Designing an antibody Fv against a Corynebacterium threonine/serine exporter

The surface this antibody covered was largely helical, with a hydrophobic middle and charged edges. It belonged to a threonine/serine exporter family protein from Corynebacterium, of which the sequence here may be a single domain.

Target: MADNHVEFAQEANTALRFGMLLLSAGASSYRVIRAVKRCARSLGFDKADALVGFNTISCTFHHGEEFRTVSPRW

Starting design: VH: EVQLQQSGAELVRAGSSVKMSCKASGYTSIFQMNNWVKQRPGQGLEWIGYILLFIDSIKYNEKFKGKTTLTVDKSSSTAYMQLRSLTSEDSAVYFCAREYFDGDDESRTYWGQGTTLTVSS VL: DISMTQGTSSLSARLGDRVTISCRASQDSGDNVNWYQQKPDGTVSLLIYYASNRASGVPSRFSGSGSGTDYSLTISTLEQEDIATYFCQQRYPAARTFGGGTKLEIK

Modelled complex:
Amino acid sequence: MADNHVEFAQEANTALRFGMLLLSAGASSYRVIRAVKRCARSLGFDKADALVGFNTISCTFHHGEEFRTVSPRW
Amino acid sequence: EVQLQQSGAELVRAGSSVKMSCKASGYTSIFQMNNWVKQRPGQGLEWIGYILLFIDSIKYNEKFKGKTTLTVDKSSSTAYMQLRSLTSEDSAVYFCAREYFDGDDESRTYWGQGTTLTVSS
Amino acid sequence: DISMTQGTSSLSARLGDRVTISCRASQDSGDNVNWYQQKPDGTVSLLIYYASNRASGVPSRFSGSGSGTDYSLTISTLEQEDIATYFCQQRYPAARTFGGGTKLEIK
């Protein structure tokens, strides 16, 4: 498996965990979404989208034509 | 207005270990990533790895995985790097570079002054 | 395995000249390329982020451009204080890979 592929999985999980941290701390959906997007850019993604619901979050991370959608185990 | 203060110069014997620090002041945020960078005399910048201060996430340059350990103290916004099994090739200036990602400027990066490590035989 | 190549390690120019420093990435990362300035005393600072955005406090004579694998830093009118070594950096995937640096000197 290429190192870049593994690194993107780790990076996606990191940005997701960051969003979960903010959501659990009571941050607004707007703030959670912005934080995930900014964290994702810092970790090498072209962009990220987040859907924040009641105590839930789902994130889609993009790089070029590829994307990955992740959500917390649960 | 973010300032990074790195620990002082070190002179150590080959084969030993050293731990250096990088403390941020002037702005408190959970949105911090600390990078460590090596520069040998007369040479360029070489990335060692990063560690996020508030999320347990660490990434190493493969060349440094067996050499380095990165840790943080989030209450003081301080990052640490331990180098082990020191050789003369580890003699360099080591910078920390702190990335903040909570402002309108998505890539705010501040640099410490550098810590000079000299490894003697 | 990402690499960043600065084809020129040393460049001489006169005060007032327009100077362009080049950087080539081994892979397209989008615009996730930064430029840093290292002064002769060793201090390092961010100049350009995401290929073309000037960092806060950076003079307008500095500009960045490029896309794909080819990037450049331009100093429109060289000043004495611009004597430094300039590094490009790619932040893709998450690794921070530096170019070899271009040392700028006054002719």

All structures and outcomes were computed, and none has been tested by experiment. Numbering runs sequentially along each chain, without an antibody numbering scheme. Binder residues carry a VH or VL label, and unlabelled residues are the target's.

At the start, VH Ile30, VH Phe31, VH Ile55 and VH Phe101 gathered around Phe18 and its neighbours. VH Lys59 paired with Glu11, VH Asp104 with Arg34 and Arg38, and VL Asp31 with Arg41. The third VL loop lay across Phe8, Leu43 and His63, and VL Arg96 hydrogen-bonded to the backbone of Ser42. A script chose the mutations, and each variant was compared with its parent, the best design up to that point.

1. VH Phe31 to Met left predicted binding about unchanged, and the starting design remained the parent. Methionine packed against Phe18 and Ala35, just as phenylalanine had. A flexible hydrophobic side chain could apparently stand in for the ring here.

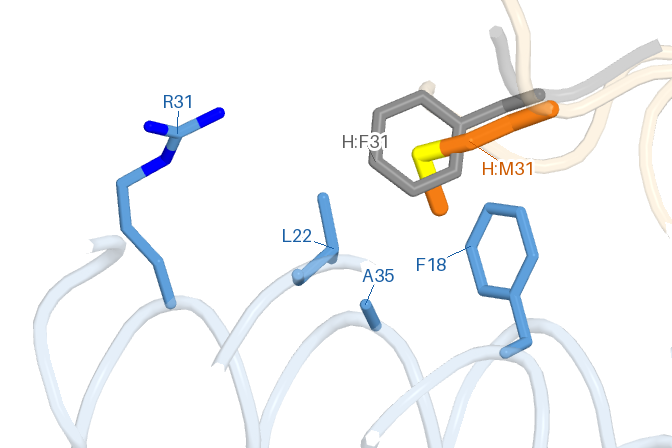
VH Phe31 to Met near Phe18 and Ala35, with the old side chain gray, the new one orange and target residues blue. Throughout, dashed lines are the polar contacts of just the one model drawn; a bond that most other predictions lack is treated as absent in the text.

2. VH Leu52 to Phe, VH Lys59 to Arg and VH Phe101 to Tyr together performed much like the parent in silico and were not kept. Where VH Leu52 had only grazed Thr14, the ring packed against Thr14, Phe18 and Leu43. VH Arg59 preserved the Glu11 salt bridge and added a hydrogen bond to the Glu7 backbone. VH Tyr101 held Arg38 and Cys39 but let go of Phe18, so gains and losses may have cancelled.

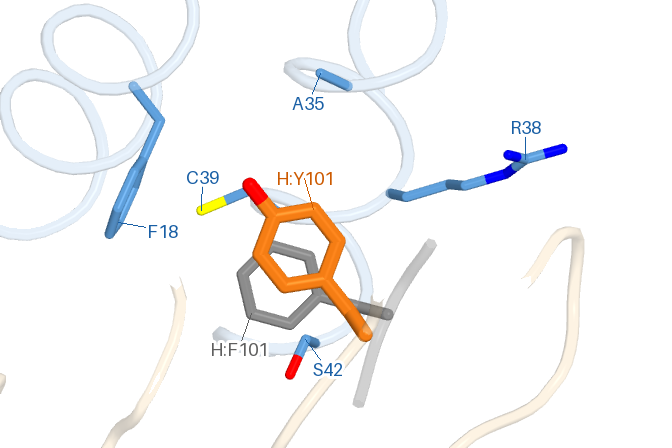
VH Phe101 to Tyr, with Phe18, Arg38, Cys39 and Ser42.

3. VH Ile58 to Thr, VH Phe101 to Tyr and VH Gly103 to Asp brought no clear predicted change, and the parent stood. VH Asp103 formed a salt bridge with Arg38, which glycine had hardly touched, and its backbone bonded to Arg34 and Arg38. Against that, VH Thr58 lost a backbone hydrogen bond to Gln10, and VH Tyr101 left Phe18 and Cys39 for Arg41 while staying on Arg38.

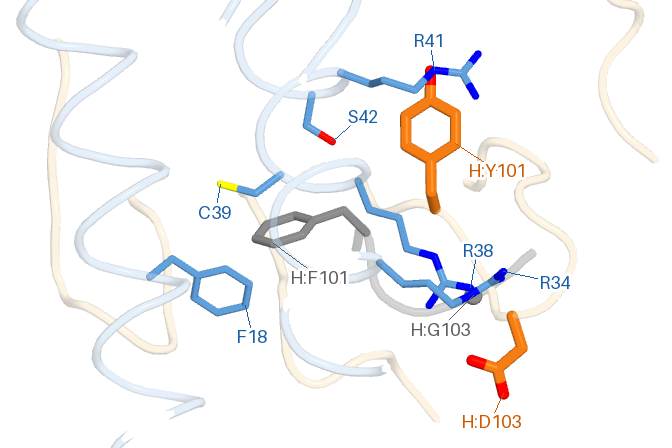
VH Phe101 to Tyr and VH Gly103 to Asp, with Phe18, Arg34, Arg38 and Arg41.

4. With VH Tyr50 to Lys, VH Ile55 to Val and VL Tyr50 to Asp, the variant was expected to be a much weaker binder and was dropped. Both tyrosines traded packing for salt bridges: VH Lys50 left Leu43 for Glu11, and VL Asp50 paired with Arg41. VH Lys59 lost its own bridge to Glu11, however, and the shorter VH Val55 no longer reached Leu21. The new charge pairs probably could not repay the lost packing.

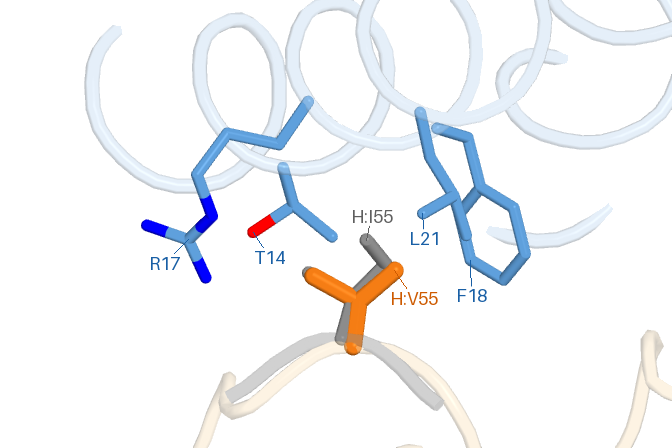
VH Ile55 to Val, with Arg17, Phe18 and Leu21.

5. VH Phe31 to Ile, VH Gly103 to Asp and VL Arg96 to Trp produced a predicted loss and were set aside. VH Ile31 kept Phe18 but lost Ala35, while VH Asp103 touched the target's Arg31 and made a backbone hydrogen bond to Arg34. VL Trp96 gave up arginine's bond to the Ser42 backbone and found no lasting contact. Either lost contact could have contributed.

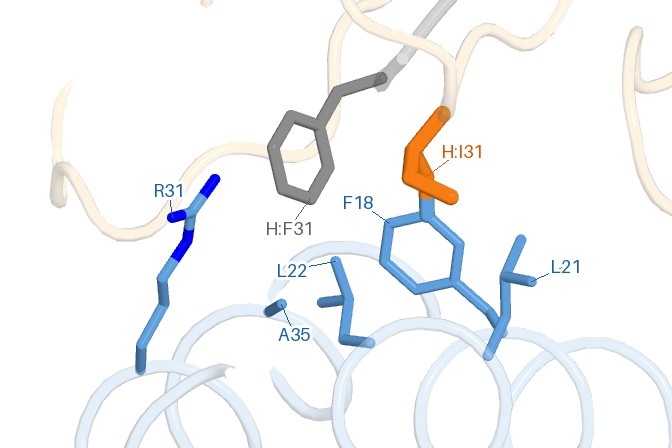
VH Phe31 to Ile, with Phe18, Leu22 and Ala35.

6. The variant combining VH Leu52 to Arg, VH Ile58 to Val and VH Asp104 to Glu badly underperformed in silico and was discarded. It could not be placed reliably on the target, so its contacts offered no explanation. In the parent, VH Leu52 had grazed Thr14, VH Ile58 had bonded to Gln10 through its backbone, and VH Asp104 had paired with Arg34 and Arg38.

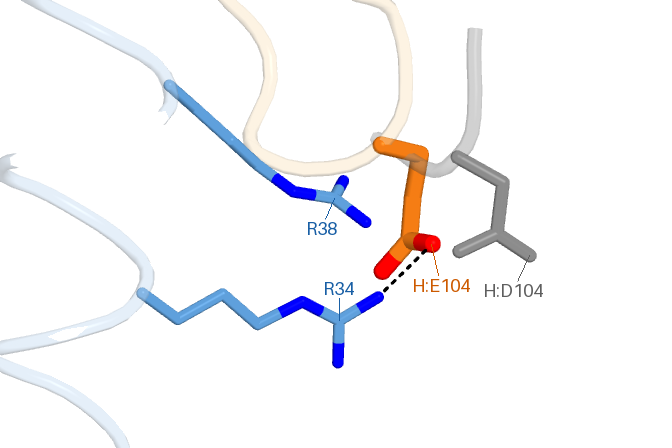
VH Asp104 to Glu, with Arg34 and Arg38.

7. VH Tyr50 to Lys, VH Asp56 to Tyr and VH Glu99 to Thr gave a far poorer predicted binder, leaving the parent in place. Again the binding geometry was uncertain. The original residues had, respectively, packed on Leu43, made a backbone bond to Arg17 and brushed Ser42. This variant shared VH Lys50 with variant 4, which cast suspicion on a charge beside Leu43, though that mutation was never tried alone.

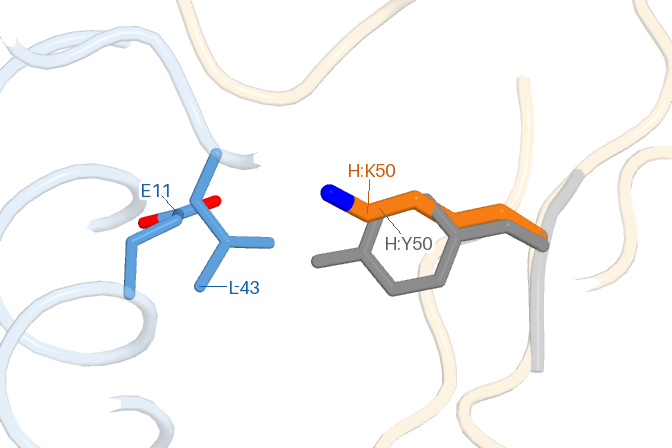
VH Tyr50 to Lys near Glu11 and Leu43, with the variant laid onto the earlier design's pose.

8. VL Gly30 to Tyr was predicted to strengthen binding, and this variant became the parent. Glycine, in the first VL loop, had made no stable contact, whereas tyrosine packed against Asp46, His63 and Gly64. A broad ring with a polar tip suits such a partly polar edge. The added coverage probably outweighed the hydrogen bonds lost from VL Asn32 to Arg41 and from VL Tyr92 to His63.

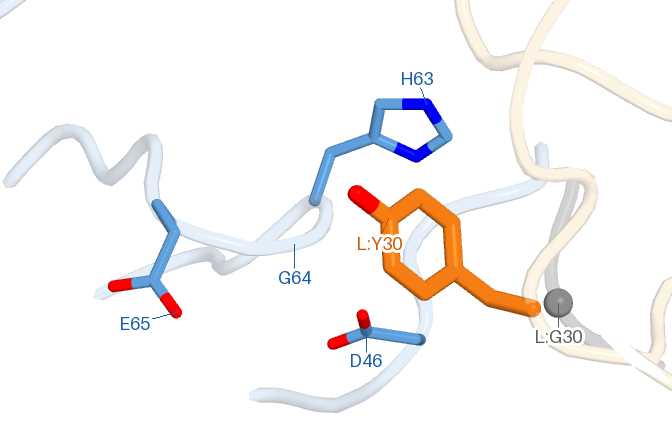
VL Gly30 to Tyr, with Asp46, His63 and Gly64.

9. VL Arg96 to Ile was predicted to weaken binding and was not retained. In the new parent, arginine hydrogen-bonded to the backbones of Ser42 and Leu43, while isoleucine made no persistent contact. Carbonyls at the end of a helix are good partners for a long hydrogen-bond donor. Neither isoleucine nor the tryptophan of variant 5 took over that role, which suggested that arginine's reach and polarity mattered.

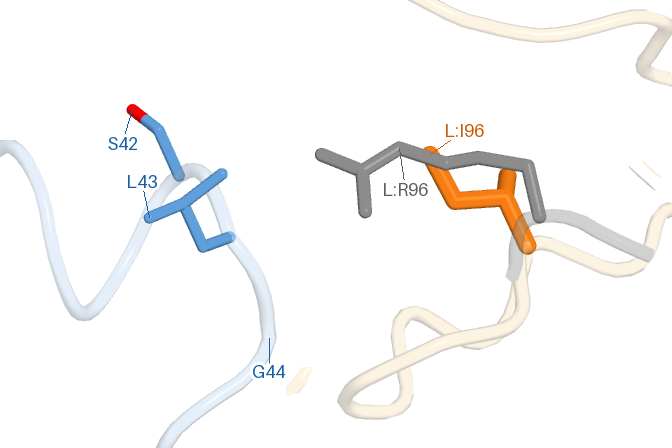
VL Arg96 to Ile, with Ser42, Leu43 and Gly44.

10. VH Phe54 to Leu, VL Pro93 to Phe and VL Ala95 to Arg outperformed the parent in silico, and all three were carried forward. VH Leu54 settled against Phe18 and Leu21, where phenylalanine had only skimmed Leu21. VL Phe93 kept proline's contacts with Phe8, Glu11, Phe45 and His63 and exchanged Gly44 for Glu7, placing a ring among target aromatics. VL Arg95 formed a salt bridge with Glu7, where alanine had contributed no steady contact. Each looked plausible, but their shares could not be separated.

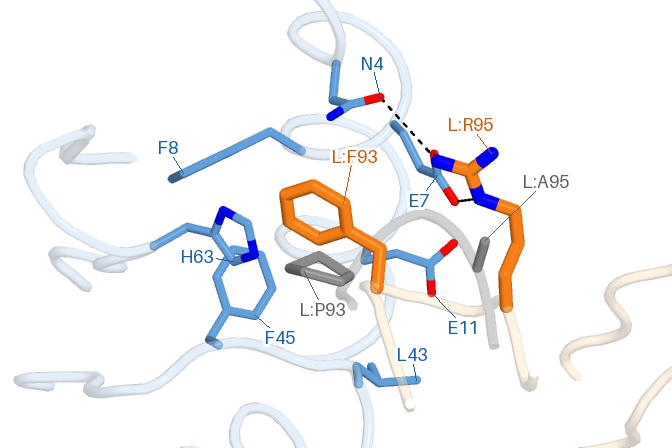
VL Pro93 to Phe and VL Ala95 to Arg, with Glu7, Phe8, Phe45 and His63.

11. VH Phe101 to Met made a poorer predicted binder, so variant 10 stayed the parent. The ring, in the third VH loop, had spanned Phe18, Arg38, Cys39 and Ser42, but methionine retained only Arg38. Unlike VH position 31, this site seemed to need a broad, flat side chain.

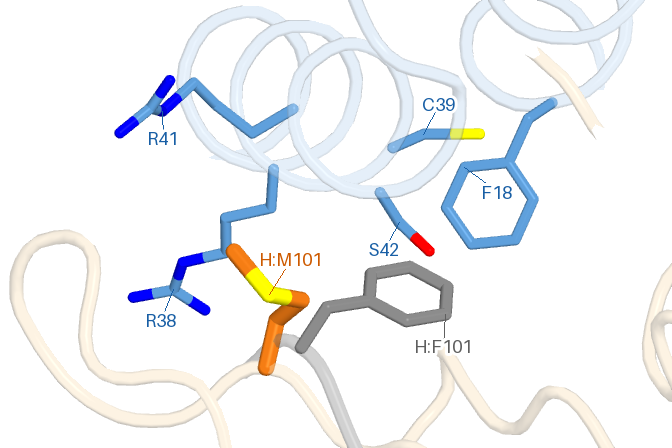
VH Phe101 to Met, with Phe18, Arg38, Cys39 and Ser42.

12. VH Ile30 to Asp, VH Phe101 to Tyr and VL Tyr92 to Trp came out about level in predicted binding and were not adopted. VH Asp30 stayed on Leu22 and added a salt bridge with the target's Arg31. VH Tyr101 lost Phe18 and Cys39 but packed on Arg38 and Arg41 and hydrogen-bonded to Ser42. VL Trp92 gave up tyrosine's hydrogen bond to Asn4 and only brushed His63, perhaps offsetting the new polar contacts.

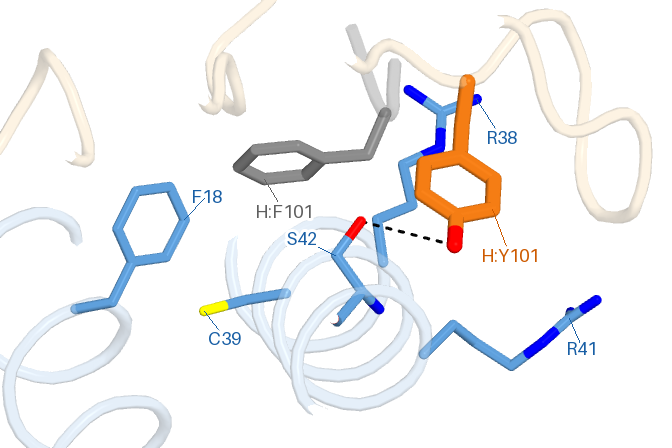
VH Phe101 to Tyr, with Phe18, Arg38, Arg41 and Ser42.

13. A large predicted loss followed VH Ile55 to Tyr, VH Gly103 to Gln and VH Asp104 to Gln, and the parent was kept. VH Tyr55 still touched Arg17 and Leu21 but lost Thr14, Phe18 and the backbone bond to Arg17. VH Gln103 found no partner, and neutral VH Gln104 replaced the salt bridges to Arg34 and Arg38 with a backbone bond to Arg34. Poorer packing and the missing charge may both have counted.

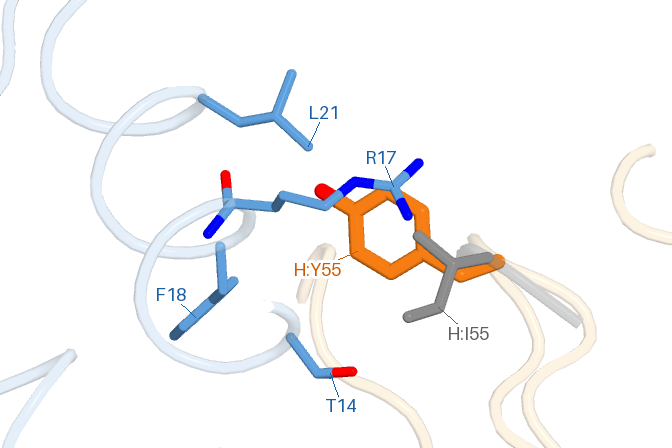
VH Ile55 to Tyr near Thr14, Arg17, Phe18 and Leu21, with the old binder laid onto the new pose.

14. VH Gly103 to Asp, VH Asp105 to Gly and VL Phe93 to Leu underperformed in silico and went no further. VH Asp103 barely met Arg34 and Arg38, VH Gly105 gave up a salt bridge with Arg41, and the neighbouring VH Asp104 lost its arginine partners. The smaller VL Leu93 kept Glu7, Phe45 and His63 but fell short of Phe8 and Glu11. Both ends of the interface appeared to loosen.

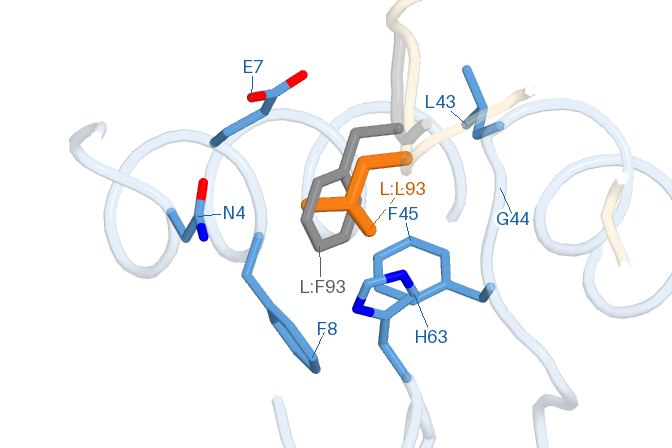
VL Phe93 to Leu, with Glu7, Phe8, Phe45 and His63.

15. VH Asp102 to Glu, VH Asp105 to Gly and VL Arg95 to Lys yielded what was expected to be a weaker binder, which was also left behind. VH Glu102 lost the backbone bond to Arg38, VH Gly105 again lacked the Arg41 bridge, and VL Lys95 only grazed Glu7 where arginine had paired with it. Keeping a charge, as two of these mutations did, was no guarantee of keeping a contact.

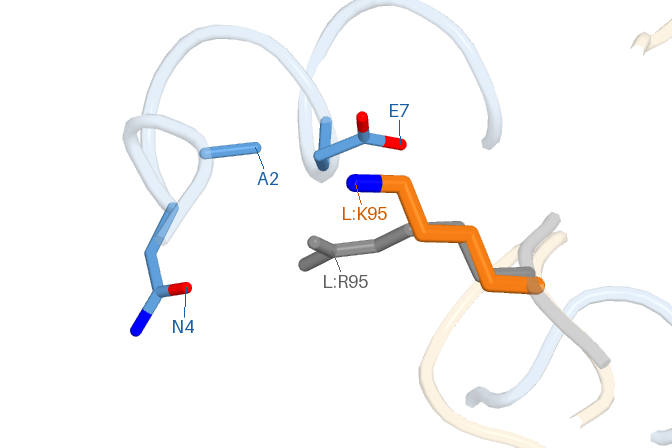
VL Arg95 to Lys, with Asn4 and Glu7.

16. VH Phe101 to Tyr, this time alone, made little difference to predicted binding, and phenylalanine stayed. Tyrosine kept Arg38 and hydrogen-bonded to Ser42 but released Phe18 and Cys39, while VH Phe31 picked up Cys39 and Ser42. Methionine had lost Phe18 and Cys39 too, so the retained ring, perhaps helped by its hydroxyl, was the likely reason tyrosine was tolerated.

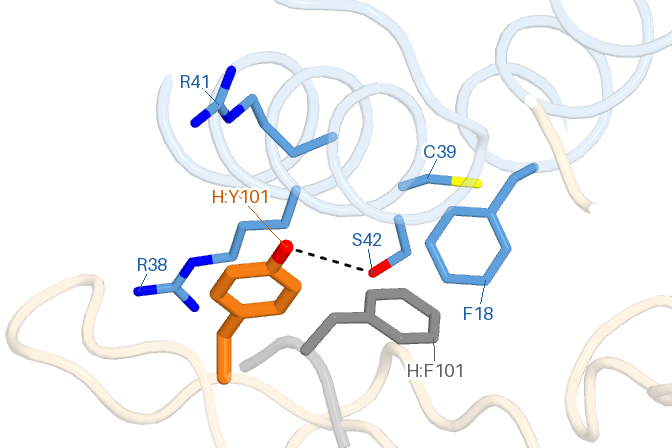
VH Phe101 to Tyr, with Phe18, Arg38, Cys39 and Ser42.

17. VH Ile30 to Val, VL Tyr30 to Phe and VL Phe93 to Val were predicted to weaken binding sharply and were not taken up. VH Val30 slipped off Leu22, VL Phe30 kept Gly64 but lost Asp46 and His63, and VL Val93 retained none of the ring's contacts. Every side chain had become smaller, and together they probably left too much of the surface uncovered.

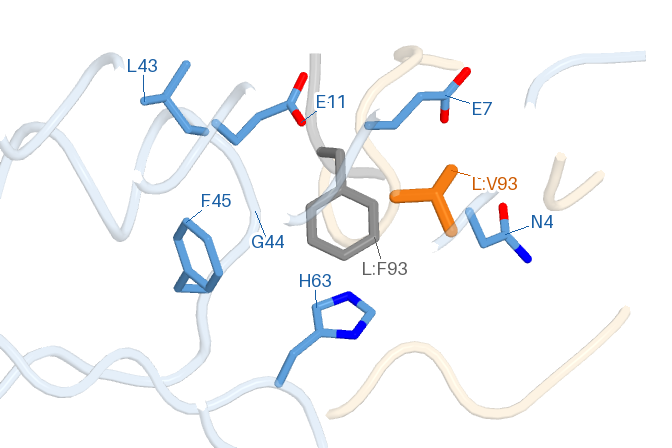
VL Phe93 to Val, with Glu7, Glu11, Phe45 and His63.

18. VH Ser57 to Arg, VL Arg91 to Leu and VL Ala94 to Gly delivered a predicted gain and were kept. Serine had only skimmed Thr14 and Arg17, whereas VH Arg57 reached Glu11 for a salt bridge and both packed and hydrogen-bonded with Thr14. VL Leu91 packed on Ser42, replacing a positive charge that had sat close to Arg41. VL Gly94 exchanged packing on Glu11 for a backbone-to-backbone bond with Leu43, perhaps by letting the loop approach more closely. VH Lys59 also gained a bridge to Glu7. No single mutation could be credited.

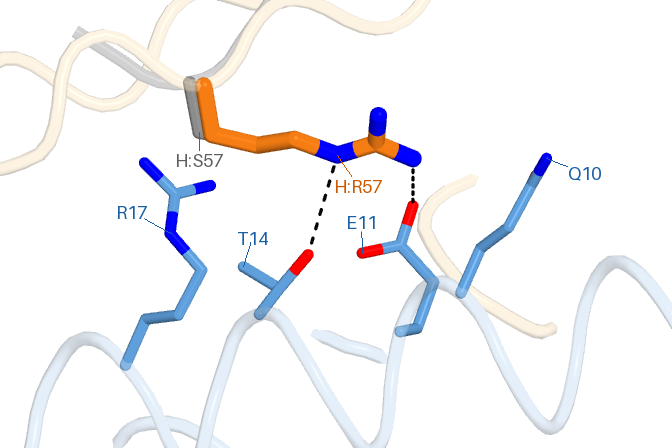
VH Ser57 to Arg, with Glu11, Thr14 and Arg17.

Variant 18 was the best design overall, with a confidently modelled interface, and was expected to be a far stronger binder than the start. It carried the mutations of variants 8, 10 and 18.

Final design: VH: EVQLQQSGAELVRAGSSVKMSCKASGYTSIFQMNNWVKQRPGQGLEWIGYILLLIDRIKYNEKFKGKTTLTVDKSSSTAYMQLRSLTSEDSAVYFCAREYFDGDDESRTYWGQGTTLTVSS VL: DISMTQGTSSLSARLGDRVTISCRASQDSYDNVNWYQQKPDGTVSLLIYYASNRASGVPSRFSGSGSGTDYSLTISTLEQEDIATYFCQQLYFGRRTFGGGTKLEIK

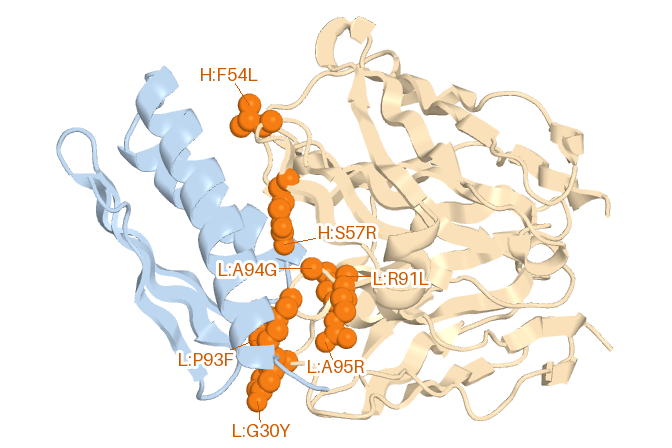
The final complex, with the target pale blue, the binder pale orange and side chains that differ from the start as orange spheres.

So what did this target want? Over Phe18, Leu21 and Leu22, the predictions favored hydrophobic side chains: VH Ile30, VH Leu54, VH Ile55 and phenylalanine or methionine at VH position 31. They favored aromatic rings at VH position 101 against Arg38 and Ser42, at VH position 50 against Leu43, at VL position 93 among Phe8, Phe45 and His63, and at VL position 30, where tyrosine covered Asp46, His63 and Gly64.

Around that packing, they favored complementary charges. VH Arg57, VH Lys59 and VL Arg95 faced Glu7 and Glu11, while the acidic third VH loop faced Arg34 and Arg38, finally through VH Asp105. The helix end at Ser42 and Leu43 took hydrogen bonds from VL Arg96 and the third VL loop's backbone.

The predictions argued against replacing VH Phe101 with methionine or VL Arg96 with a hydrophobic residue. Less directly, since these changes came in combinations, they disfavored shrinking VL Phe93, altering VH Ile55, stripping acids from the third VH loop, and trading tyrosine packing for a salt bridge.